Researcher: This site on a DUF4258 domain-containing protein mixes exposed leucines and aromatic rings with acidic and amide side chains. How does a helical minibinder cover the greasy parts while satisfying the polar ones?

The target sequence is: MSGKDHVWLDDIIEAIQGGGVRITDHAYEEANADRLKFDEIYFSALLGEVIEEYQDDSPYPSVLIFGQTFGGDPIHSVWAYNETNRWAVLITVYRPDPNLWIGCKVRKR

The starting binder is: ELERLERMFEILDRGLDALAARLLSRGSVDEAIAIRLKILEMAREFLRARIERLSSSDEPPSDEEIREAAFILRRFARLIIRFERALDRSSRQ

Computed backbone of the complex, before any changes:
């Protein structure tokens, strides 16, 4: 499965739909700090768009997904995929800072 | 373009109803399948609200609004197809 970078999104989506999600301690803390419910985070990722890829992330590549809460608020979430147990791993999540992002999708220079 | 998105949504909406009815006819429900259905029902209501907002606006929707709705509709269609495949696998014993 190594070297199939384009299939990570499909694998992540499948894992989230099936409830195979691992939340890192950092992501858990970030979600609580931003008052984001995990159901909304999963929803935002399932209907979201990959806006950046981090090929060099260890131990697995990760993707940044732009999505929305039920009320339409922008969310950024970073996901990796664990091939061994076929789980998606939520690395971090946050509400994008408009000082750092144009339209919530493009990093400012 | 909005009328095309409305027609696509209606097709997917009825498709989800048909799949949900198929699930109900089985009696007991596997937890993994129930989670998938819950997510699809949430996505349906999100899309319904979005499309209704676009169609009720006094101004025509922007190109960006149309592209966003179309993207979400395509993702919803893919999630429905994945759900159907999961139902088919669970009935192949």
């Amino acid at each position: 499965m190594s070297g199939k970078d384009h299939v990570w999104l499909d694998d992540i989506i499948e894992a989230i739909q099936g409830g195979g999600v691992r939340i890192t301690d950092h992501a858990y803390e970030e979600a609580n700090a931003d008052r984001l419910k995990f159901d909304e985070i999963y929803f935002s990722a399932l209907l979201g768009e990959v806006i950046e890829e981090y090929q060099d992330d260890s131990p697995y590549p990760s993707v940044l997904i732009f999505g929305q809460t039920f009320g339409g608020d922008p969310i950024h979430s970073v996901w990796a995929y664990n091939e061994t147990n076929r789980w998606a791993v939520l690395i971090t999540v946050y509400r994008p800072d408009p000082n750092l992002w144009i339209g919530c999708k493009v990093r400012k220079r | 373009e909005l009328e095309r998105l409305e027609r696509m949504f209606e097709i997917l909406d009825r498709g989800l109803d048909a799949l949900a009815a198929r699930l109900l006819s089985r009696g007991s429900v596997d937890e993994a399948i129930a989670i998938r259905l819950k997510i699809l029902e949430m996505a349906r209501e999100f899309l319904r609200a979005r499309i209704e907002r676009l169609s009720s606006s006094d101004e025509p929707p922007s190109d960006e609004e149309i592209r966003e709705a179309a993207f979400i509709l395509r993702r919803f269609a893919r999630l429905i197809i994945r759900f159907e495949r999961a139902l088919d696998r669970s009935s192949r014993q």

Modeller: It approaches with its second and third helices. All structures and binding changes here are computed, and none is confirmed by measurement.

Researcher: In the first trial, is binding gained or reduced with A43K/R82M?

Modeller: Sharply reduced, the prediction says. Binder A43, in helix 2, rests against target L47, and R82, in helix 3, forms a salt bridge with target D10. The variant has no reliable placement. Crowding by lysine or the lost charge pair could be responsible.

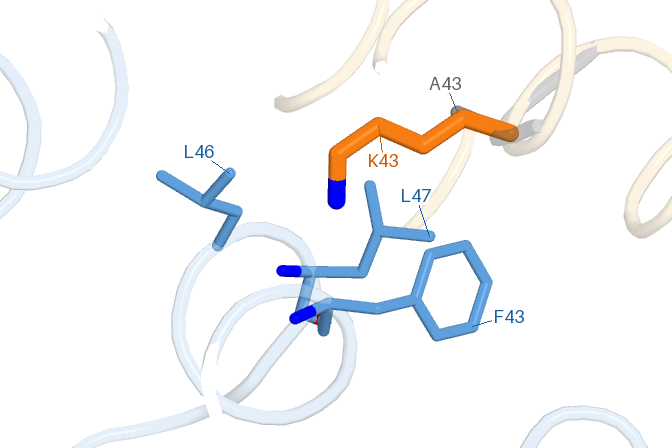
A43K, laid onto the earlier design's pose near target F43, L46 and L47, with the old side chain gray, the new one orange and target residues blue. Dashes in these pictures mark polar contacts in a single prediction; the text goes by what most predictions agree on, which may be fewer bonds.

Researcher: Is E68D/R78M likely to be harmful?

Modeller: No, likely neutral. In helix 3, the shorter D68 loses a hydrogen bond to target Q68, and M78 trades a salt bridge with target D10 for a graze against I13. Neither polar link seems essential. The starting design stays.

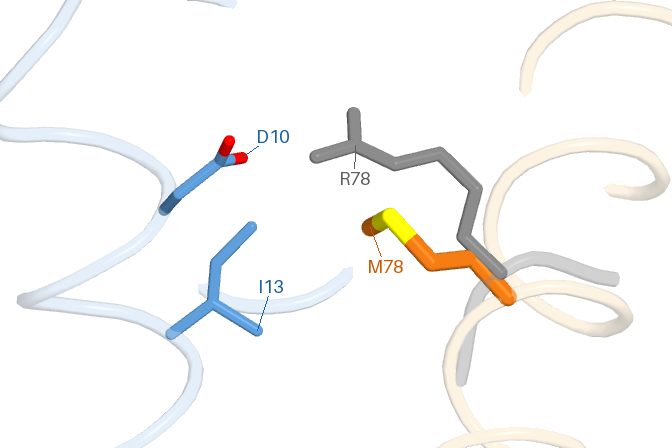
R78M beside target D10 and I13.

Researcher: Does M42F/I72V strengthen binding?

Modeller: No, predicted binding gets much weaker, with no dependable pose. Binder M42 originally lies against target F43, and I72 against target L47. One grows and the other shrinks, and their effects can't be separated.

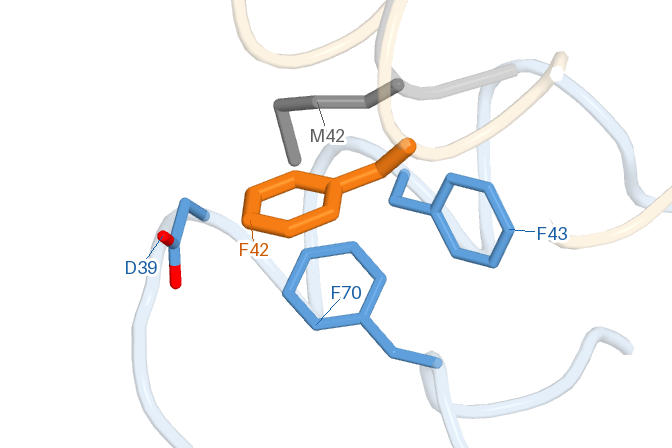
M42F among target D39, F43 and F70.

Researcher: Suppose I39M were introduced. What would happen?

Modeller: Binding would likely improve. In helix 2, isoleucine touches only target L46, whereas methionine also reaches target Y42. Its longer, flexible chain probably follows this surface better, although binder R75 and L79 lose their packing on target L46. I39M joins the best design so far.

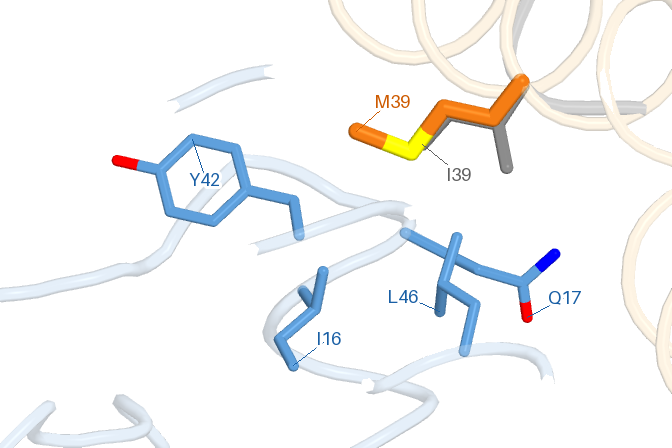
I39M near target I16, Q17, Y42 and L46.

Researcher: Does L40R hurt or help?

Modeller: It is predicted to hurt. Binder L40, in helix 2, has no steady partner on the target. Arginine adds a hydrogen bond to target Q17, while binder R75 comes off target I13. Other contacts appear too, so the cause of the decline is unclear.

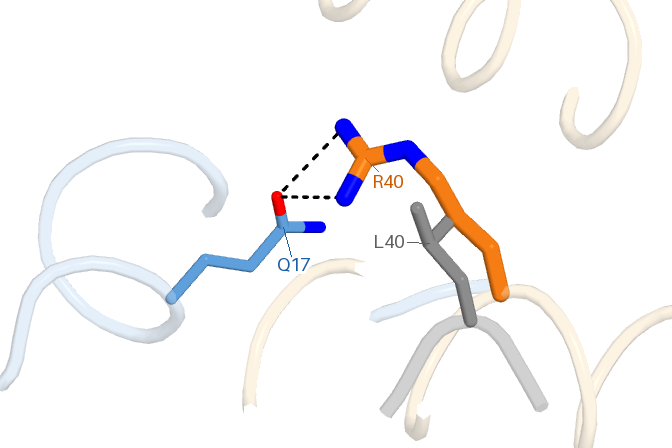
L40R beside target Q17.

Researcher: What is expected of F71A relative to the best design so far?

Modeller: Binding is likely impaired. The binder's ring, in helix 3, covers target G48 and E49, and alanine seems too short to reach them. Binder R75 shifts onto those residues and away from target I13, apparently without making up the loss.

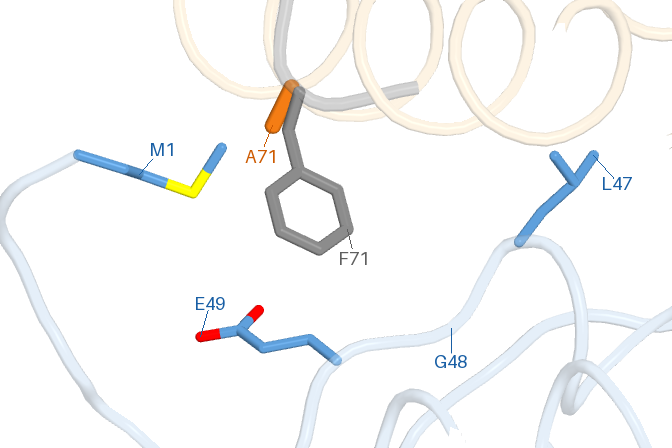
F71A with target M1, L47, G48 and E49.

Researcher: Is binding gained or reduced with R36V/F71L?

Modeller: Greatly reduced in the prediction, which finds no convincing pose. Valine removes binder R36's salt bridge to target E14 and cannot match its reach along Q17, while leucine replaces the ring over target G48 and E49. Either or both could matter.

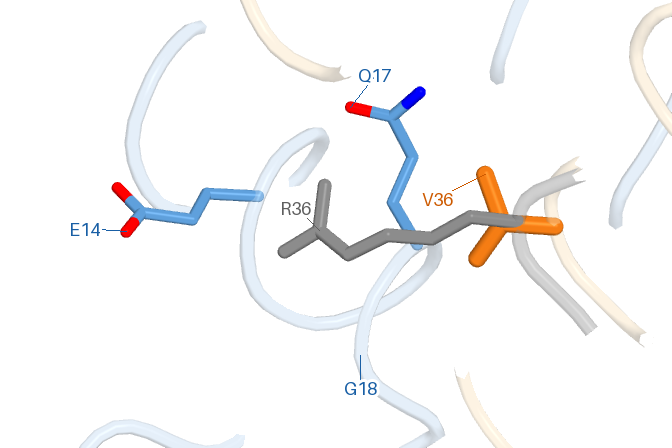
R36V near target E14, Q17 and G18.

Researcher: Is M39R likely to be harmful?

Modeller: Yes, likely very harmful, and the binder no longer settles into a clear position. Methionine lies against target Y42 and L46. Arginine has ample length, but burying its charge on that largely nonpolar patch is probably costly.

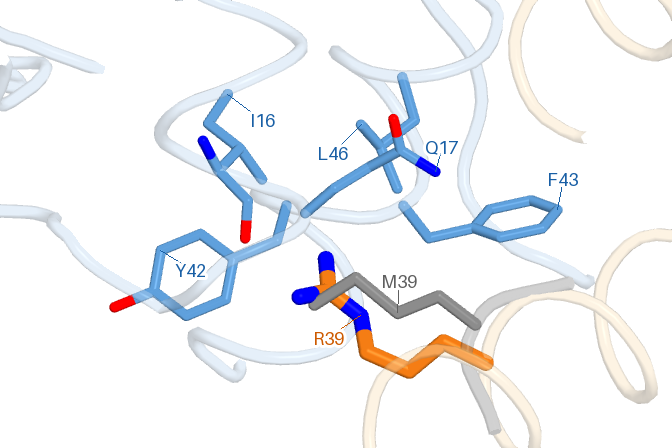
M39R, laid onto the earlier design's pose among target I16, Q17, Y42, F43 and L46.

Researcher: Does R36Y strengthen binding?

Modeller: No, modelled binding gets weaker. Tyrosine at this helix 2 position still lies along target Q17 and hydrogen bonds to it, but the salt bridge to target E14 is gone. That suggests the positive charge matters here.

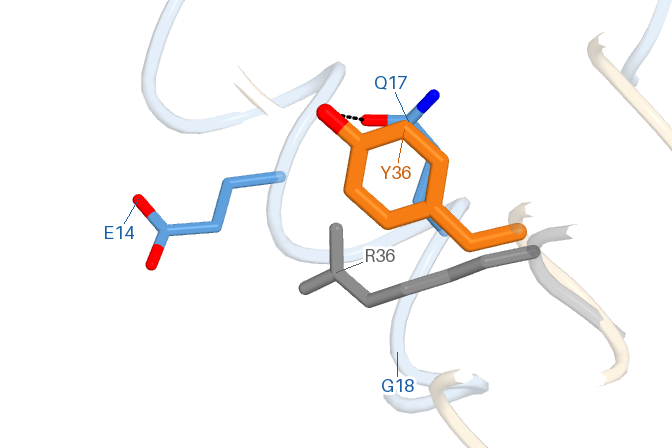
R36Y near target E14, Q17 and G18.

Researcher: What would happen with A32S/I35F?

Modeller: Binding would likely improve. Both original helix 2 residues only brush target Q17. Serine now hydrogen bonds to the backbone of target G18, and phenylalanine spreads over target Q17, G19 and Y42. Binder K38 also gains a salt bridge with target D39. The wider footprint plausibly explains the gain, though neither mutation can be credited alone. Both are kept alongside I39M.

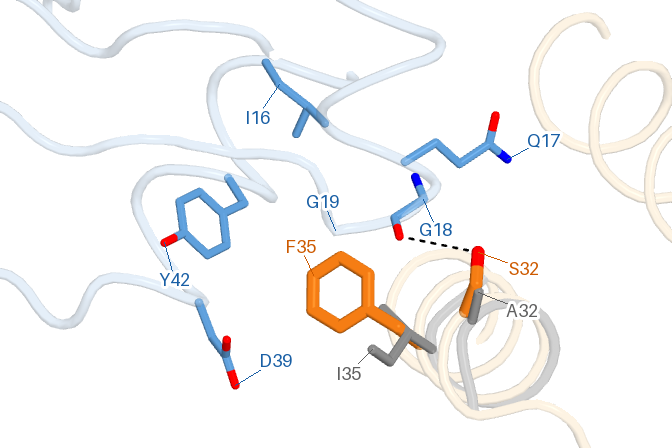
A32S/I35F with target I16, Q17, G18, G19, D39 and Y42.

Researcher: Does F71R hurt or help?

Modeller: Neither, by prediction. Arginine replaces the ring's packing with hydrogen bonds to the backbone of target L47 and G48, plus a salt bridge and packing with E49. Given the alanine result, this position seems to need reach, with some freedom in chemistry. F71 stays.

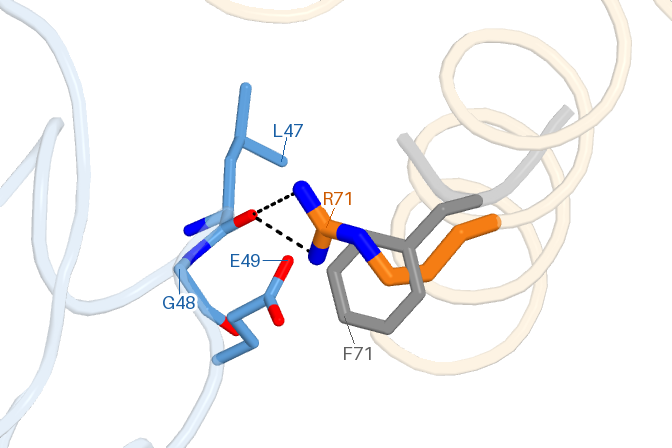
F71R beside target L47, G48 and E49.

Researcher: How does F46I compare with the best design so far?

Modeller: It is likely far worse. Binder F46, in helix 2, spans target F43, Q68 and F70. Isoleucine keeps both aromatic partners but loses Q68, and binder F35 and M39 shed contacts too. A broad, flat ring probably seats the helix in a way a smaller branched chain cannot.

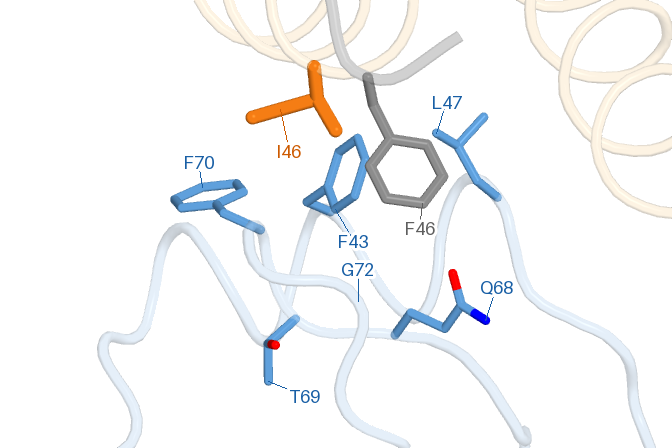
F46I among target F43, L47, Q68, T69, F70 and G72.

Researcher: Is binding gained or reduced with M39I?

Modeller: Reduced, according to the model. Methionine now touches target D39 and L46, and the restored isoleucine reaches only L46. Binder R36 also loses a hydrogen bond to target Q17. Methionine's apparent advantage thus persists in the newer design.

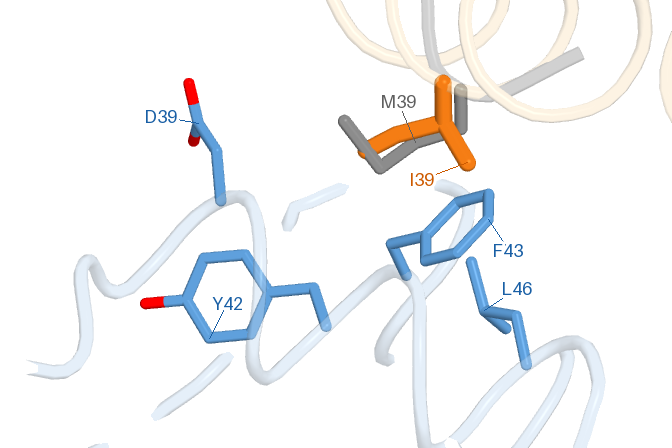
M39I near target D39, Y42, F43 and L46.

Researcher: Is E45R likely to be harmful?

Modeller: No, likely neutral. Either side chain leans from helix 2 onto target F70, so the contact probably uses the carbon stem and depends little on charge. Binder R36's hydrogen bond to target Q17 disappears here too, so that loss alone need not be costly. E45 stays.

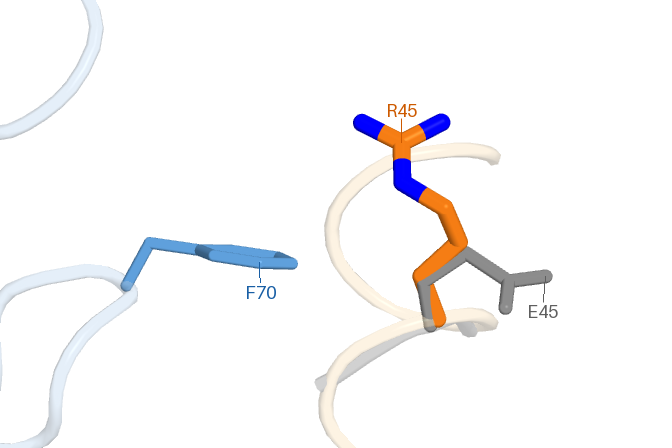
E45R beside target F70.

Researcher: Does L40K/L79F strengthen binding?

Modeller: No, it is predicted to get much weaker. Binder K40 turns a faint touch on target Q17 into a hydrogen bond, and F79, in helix 3, adds target I13 and L47 to leucine's packing on Q17 and L46. Yet binder S32, F35 and R36 lose contacts with target G18 and G19. The extra bulk may displace helix 2, but the blame can't be assigned to one mutation.

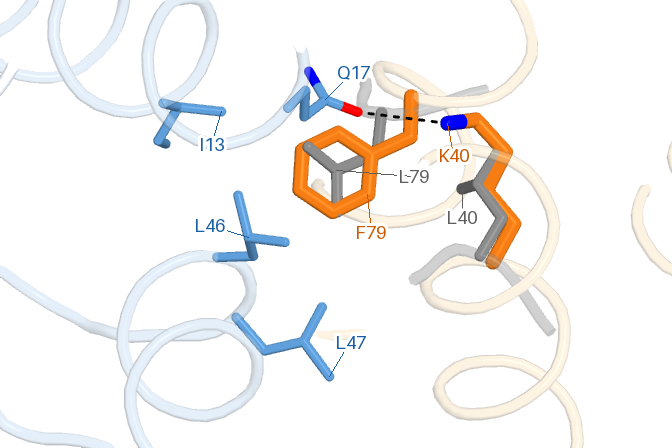
L40K/L79F with target I13, Q17, L46 and L47.

Researcher: Suppose M42V were introduced. What then?

Modeller: Binding would probably weaken, even though valine touches target F70 as well as methionine's partner, F43. The contacts don't explain this well. Valine's branching close to the backbone suits helices poorly, which may unsettle helix 2.

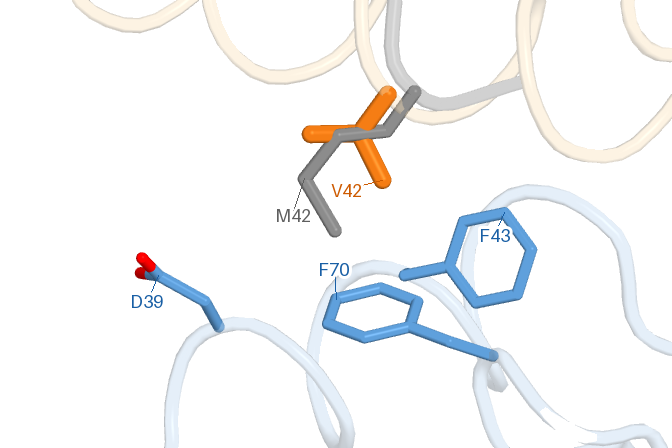
M42V among target D39, F43 and F70.

Researcher: Does A43E/E68T hurt or help?

Modeller: It is expected to hurt badly. Where binder A43 touches only target L47, glutamate presses against target F43, L46 and L47, putting a charge among hydrophobic groups. T68 loses the hydrogen bond to target Q68. Since that loss was tolerated in E68D/R78M, position 43 is the likelier cause, though it isn't isolated.

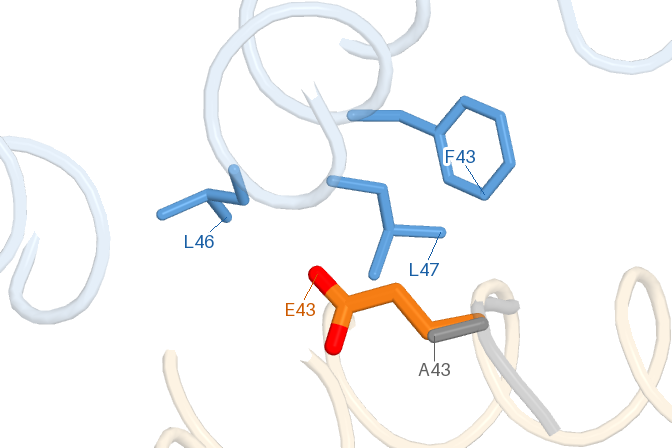
A43E against target F43, L46 and L47.

Researcher: What is the expected outcome of M42H relative to the best design so far?

Modeller: Likely improved. Histidine touches both target F43 and F70, where methionine meets only F43. Valine reaches both too, so the benefit may come from a compact, flat ring fitting against the aromatics. Nearby, binder M39 gains target F43, F35 moves from target G19 to I16, and S32 switches its hydrogen bond to the backbone of target Q17. M42H is kept.

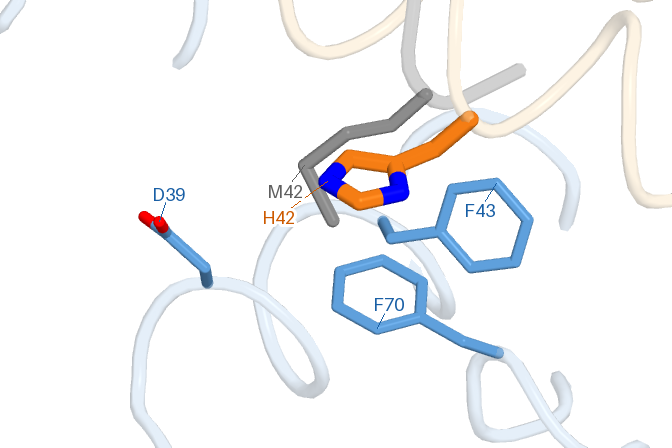
M42H among target D39, F43 and F70.

Researcher: Which design comes out best overall?

Modeller: The one carrying A32S/I35F/I39M/M42H. It has a confidently modelled interface and is predicted to bind far better than the start.

Its sequence is: ELERLERMFEILDRGLDALAARLLSRGSVDESIAFRLKMLEHAREFLRARIERLSSSDEPPSDEEIREAAFILRRFARLIIRFERALDRSSRQ

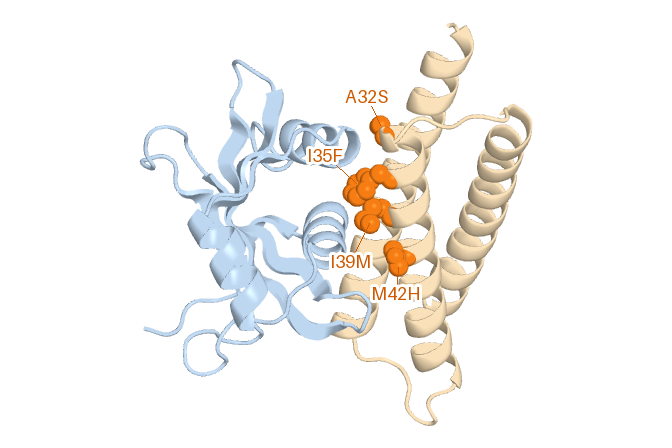
The whole final complex, with the target pale blue, the binder pale orange and side chains that differ from the start as orange spheres.

Researcher: So what does this target want from a binder?

Modeller: The predictions favor well-fitted, uncharged side chains along helix 2, covering target Y42, F43, L46, L47 and F70. On the binder, that means flexible methionine at 39, histidine at 42 and a broad phenylalanine at 46, extended by the pair S32 and F35 near target Q17. Keeping A43 small and L79 unenlarged looks prudent, though the evidence comes from paired mutations.

Around that core, they favor arginine at binder 36 facing target E14, and phenylalanine or arginine at 71 to reach target G48 and E49. Binder I72, R75 and R82 also line the interface but are never changed alone, while 45, 68 and 78 appear more tolerant.

The predictions argue against charge at binder 39 and probably 43, smaller branched residues at 39, 42 and 46, and long basic residues at 40. Several variants add contacts yet are predicted to bind less well, so each new contact must be weighed against what it buries or displaces.